# Single-residue edits to a minibinder against a Sphingomonas DUF695 protein

The target was a DUF695 domain-containing protein from Sphingomonas.

Target sequence: MGPAGAEARRVSDGWTLAAREAEDGEYTVRTRAALPDPAERARYPVAMWITWPWGPIASEAEEDAIIDEMIRFENAVHEAATRGGWGMLVAVVTNGAGREWLWHAAHADEFVGEMRGALQGHPTYPFEVRAWDDPTWKAARELNPRAGMH

Starting binder sequence: MRIRLRLIREKDGDGKLIRILEIRLDLDELVDADKDDLSVDTDLDDDGVLLIRVEYKGQTIVEIEVEDVIDDDLSSSFDPDTHTLEIRVPVA

All structures and binding effects described here came from computational prediction, and none was measured.

1. The L7K edit replaced a leucine in binder strand 1 that lay against target A19 and E26. In predicted binding, the variant fell far short of the starting design, which remained the reference. It could not be placed reliably on the target, so no new contacts could be assigned. Although lysine might in principle have paired with target E26, the leucine's nonpolar packing apparently mattered more than a complementary charge.

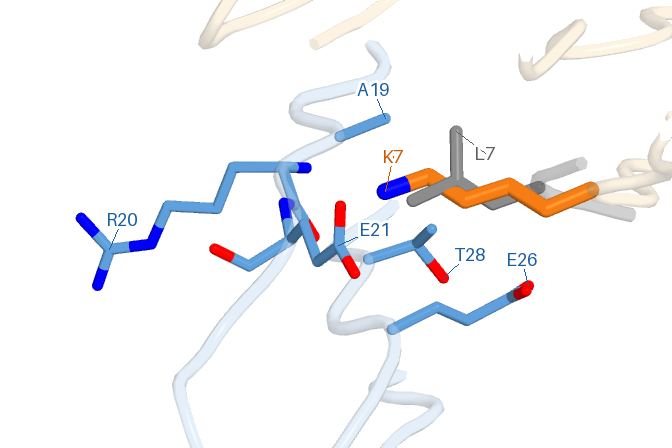
Binder edit L7K, with the old side chain in gray, the new one in orange and target A19, R20, E21, E26 and T28 in blue. Each close-up shows one of several predicted models, with close polar atoms joined by dashes; a bond that most other predictions lack is treated as absent in the text.

2. V49Y put a tyrosine in binder strand 4, where valine had rested against target R146. Predicted binding was greatly enhanced, and this variant became the reference. The tyrosine reached target T16 as well as R146. Elsewhere, binder D45 gained a salt bridge to target R146, and binder I3 and L21 gained contact with target W15 and L17, respectively. The aromatic ring probably spanned a gap that valine could not, while offering the arginine a broader surface.

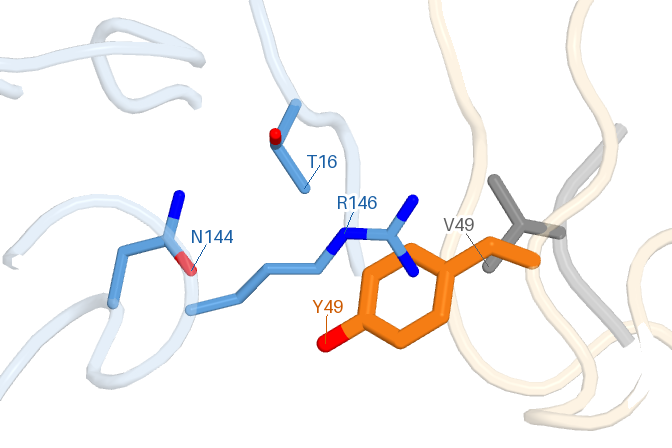
Binder edit V49Y with target T16, N144 and R146.

3. V91A shortened a binder loop residue that only grazed target A19. The result was a large regression in modelled binding, and the edit was dropped. Alanine had no lasting target contact, and binder I3 and L21 lost their contacts with target W15 and L17, although binder R6 gained a salt bridge to target E60. The valine's marginal contact did not explain so large an effect; it may have supported the binder's own fold.

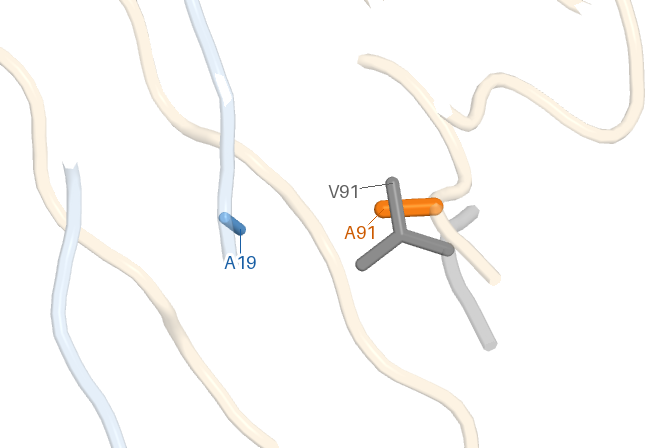
Binder edit V91A with target A19.

4. E67M altered a glutamate in binder strand 5 that hydrogen-bonded backbone to backbone with target L17, lay against A18 and formed a salt bridge with R20. The edit sharply weakened predicted binding and was not kept. Methionine retained the backbone pairing and the contact with target A18, and added one with T16. However, the salt bridge disappeared, as did the contact between binder L21 and target L17. Extra packing seemed a poor substitute for a negative charge facing target R20.

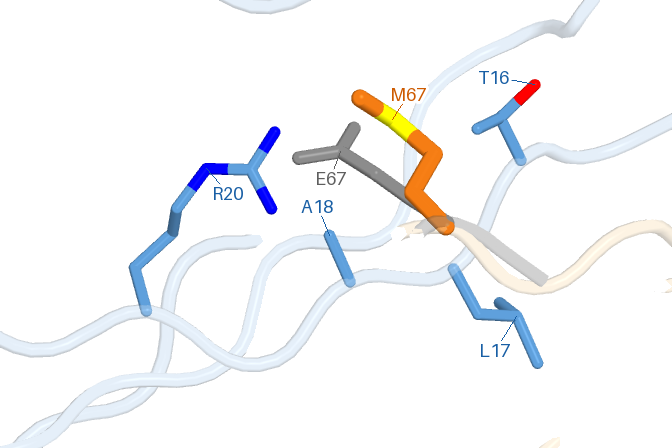
Binder edit E67M with target T16, L17, A18 and R20.

5. T60R introduced a positive charge in binder strand 5, where threonine had brushed target R10. The variant's computed binding paralleled that of the reference, which stayed in place. Arginine likewise made only glancing contact with target R10. At this margin of the interface, the like charges probably had room to avoid each other.

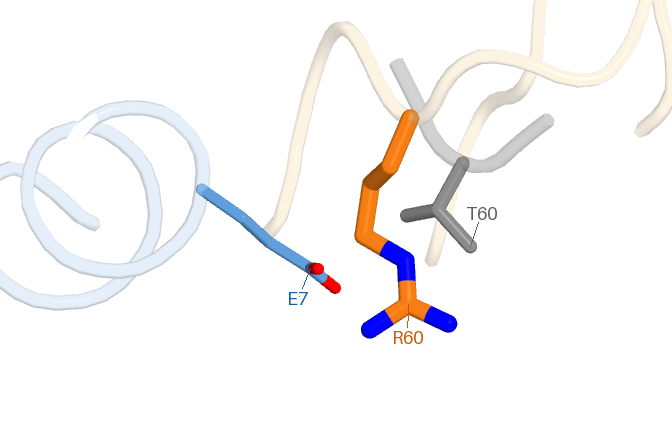
Binder edit T60R with target E7.

6. I23E placed a carboxylate in binder strand 2, where isoleucine had sat against target L17. Predicted binding was diminished, and the edit was discarded. Glutamate still touched target L17, but the binder shifted on the target, and binder R2 gained a salt bridge to target E79. The shift may have reflected the cost of holding a charged group, which prefers water, against a hydrophobic side chain.

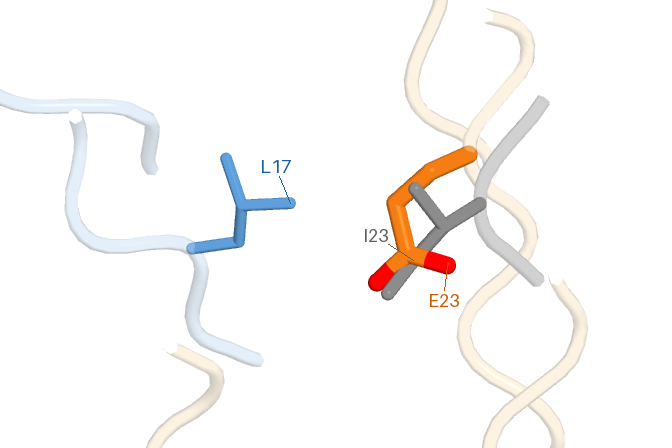
Binder edit I23E with target L17.

7. T60D gave a negative charge to the binder strand 5 position whose threonine had lightly touched target R10. Modelled binding showed essentially no change from the reference, and threonine was retained. Aspartate formed no persistent contact with the target, despite the nearby arginine. Since neither charge had an appreciable effect, this position appeared to contribute little to the interface.

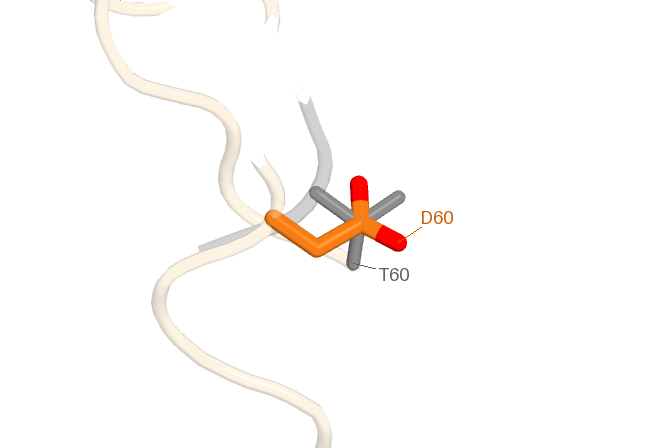
Binder edit T60D, with no target residue near enough to be drawn.

8. R9Y replaced an arginine in binder strand 1 that formed a salt bridge with target E26. The edit greatly weakened predicted binding and was rejected. Tyrosine hydrogen-bonded to target E26 and lay against it, while binder E67 gained contact with target T16. The same partner was thus still engaged, which suggested that a neutral hydrogen bond could not replace the attraction between opposite charges.

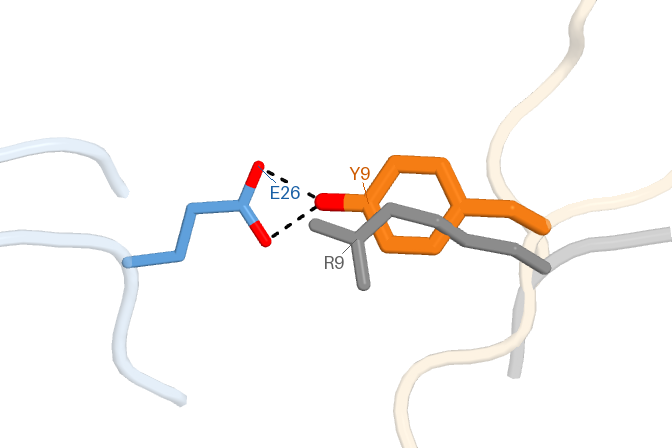
Binder edit R9Y with target E26.

9. Q59E exchanged an amide for a carboxylate in binder strand 5, where glutamine had leaned on target R10. The variant roughly matched the reference in predicted binding and was not carried forward. Glutamate held no consistent target contact, and binder L21 lost touch with target L17. As at neighboring binder position 60, an acid did not capture target R10, suggesting that this arginine offered little as an anchor.

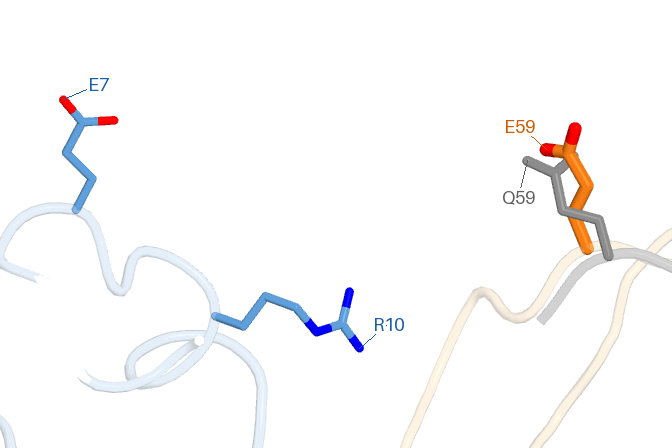
Binder edit Q59E with target E7 and R10.

10. E65K reversed a charge in binder strand 5. The glutamate had paired through its backbone with target W15 and L17, contacted and hydrogen-bonded to T16, and formed a salt bridge with R146. Computed binding was severely diminished, so the reference stood. Lysine preserved the backbone pairing and still lay against target T16, but lost the hydrogen bond to it and the salt bridge. Binder D45, I3 and L21 also lost their respective contacts with target R146, W15 and L17, while binder E67 gained one with target T16. Repulsion from target R146 plausibly unsettled the surrounding interface.

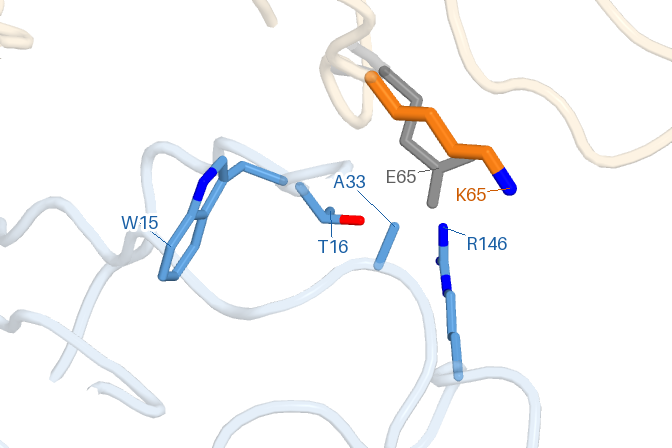
Binder edit E65K with target W15, T16, A33 and R146.

11. E63N substituted a shorter, neutral side chain for a binder strand 5 glutamate that skimmed target G14 and W15. The prediction was an improvement in binding, and the variant, carrying V49Y and E63N, became the reference. Asparagine touched the same target residues just as lightly, while binder E65 gained packing against target R146. The local contacts did not explain the gain, though removing a charge with no partner on the target may have helped.

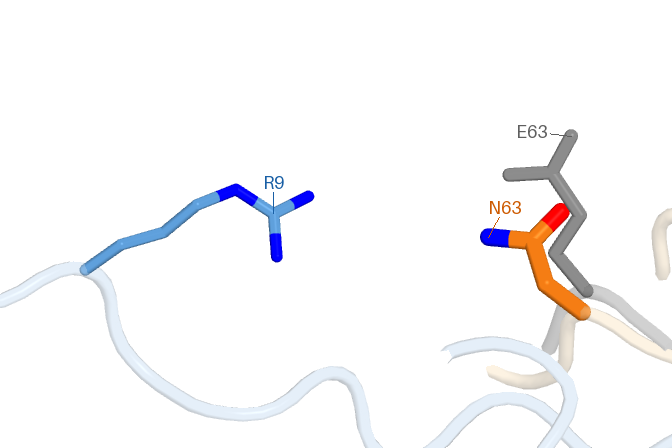
Binder edit E63N with target R9.

12. I64L moved the branch point of a hydrophobic side chain in binder strand 5 that contacted target L17. The edit left predicted binding about the same and was not adopted. Leucine met target L17 as isoleucine had, so the site appeared to accept either shape at this size and polarity.

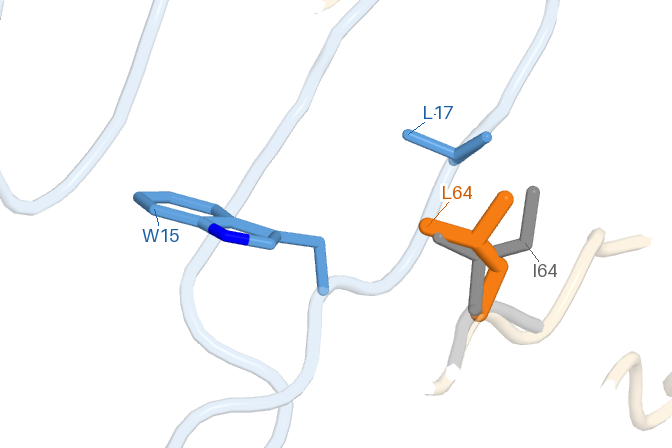
Binder edit I64L with target W15 and L17.

13. Y49V restored the original valine in binder strand 4, removing the ring that lay against target T16 and R146. The variant underperformed the reference in modelled binding, and tyrosine was kept. Valine scarcely reached target R146, which lost its salt bridge with binder D45 and its packing with binder E65. Binder I64 also lost contact with target L17, although binder E67 gained contact with target T16 and a salt bridge to R146. The reversal supported the inference that the ring helped organize the contacts around this arginine.

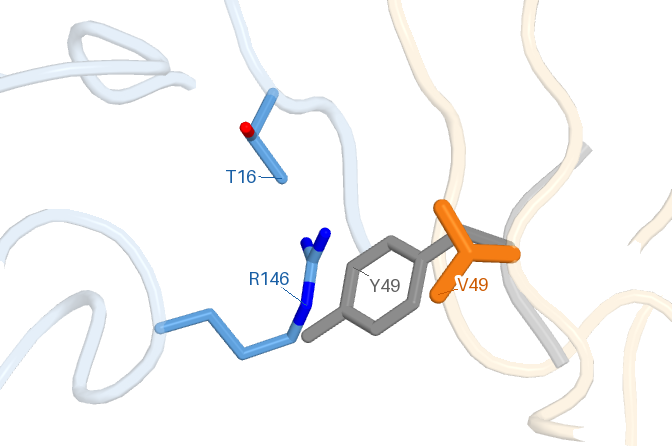
Binder edit Y49V with target T16 and R146.

14. L7Y introduced an aromatic ring in binder strand 1, in place of the leucine contacting target A19 and E26. Predicted binding was greatly reduced, and the edit was set aside. As with lysine here, no dependable arrangement of the complex emerged, leaving the new contacts unknown. The site may have been too confined for a longer side chain with a polar tip.

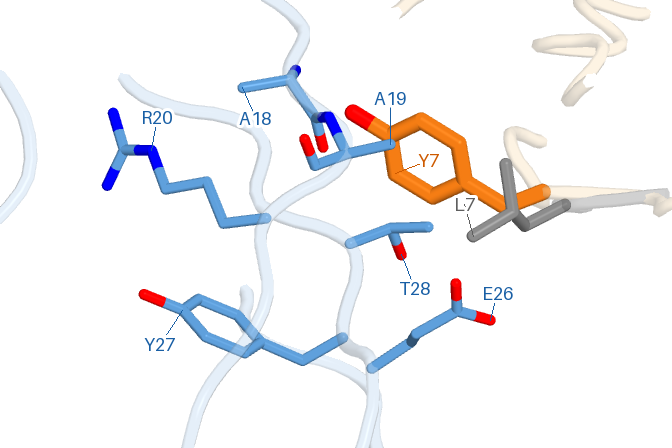
Binder edit L7Y, laid onto the earlier design's pose, with target A18, A19, R20, E26, Y27 and T28.

15. L7I replaced the same binder leucine, beside target A19 and E26, with its beta-branched isomer. The result was an improvement in predicted binding, and the variant became the reference. Isoleucine kept those contacts and added target T28. Binder L5 also reached target T28, binder R9 gained a salt bridge to target E21, and binder R19 hydrogen-bonded to the backbone of target A19, while binder E65 lost its packing against target R146. Isoleucine's shape and preference for strands probably seated this part of the binder more closely without adding bulk or charge.

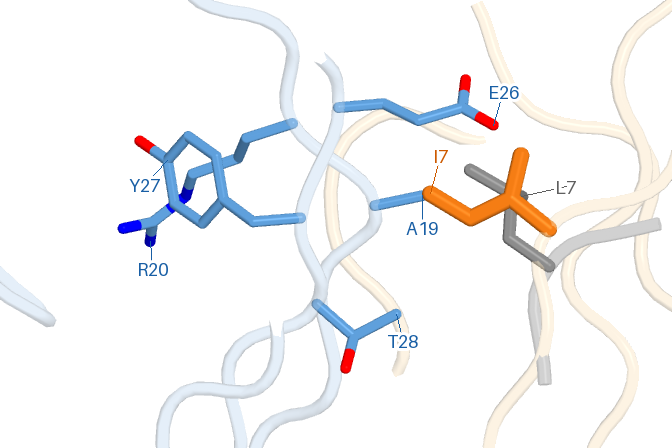
Binder edit L7I with target A19, R20, E26, Y27 and T28.

The best design overall combined V49Y, E63N and L7I. Its predicted binding was far better than that of the starting design, and its interface was modelled with confidence.

Final binder sequence: MRIRLRIIREKDGDGKLIRILEIRLDLDELVDADKDDLSVDTDLDDDGYLLIRVEYKGQTIVNIEVEDVIDDDLSSSFDPDTHTLEIRVPVA

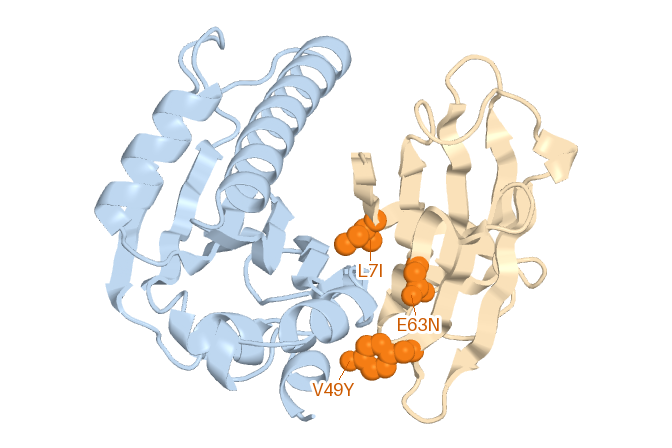
The final complex, with the target in pale blue, the binder in pale orange and the side chains that differ from the start as orange spheres.

The predictions favored a binder whose strand 5 paired with the target backbone at W15 and L17, with acidic side chains at binder positions 65 and 67 facing target R146 and R20, respectively. Backbone pairing alone did not sustain predicted binding when either acid was replaced. They also favored arginine at binder position 9, opposite target E21 and E26, and tyrosine over valine at binder position 49, covering target T16 and R146.

Among nonpolar sites, binder position 7 called for a compact aliphatic side chain against target A19, E26 and T28, with isoleucine preferred to leucine. Target L17 was best served by hydrophobic neighbors, including isoleucine at binder position 23 and either isoleucine or leucine at 64. At the margins, the predictions preferred asparagine to glutamate at binder position 63 and were indifferent to the charges tried at 59 and 60. On the binder, they argued against lysine or tyrosine at 7, an acid at 23, trimming V91 to alanine, and giving up the salt bridges made by R9, E65 or E67.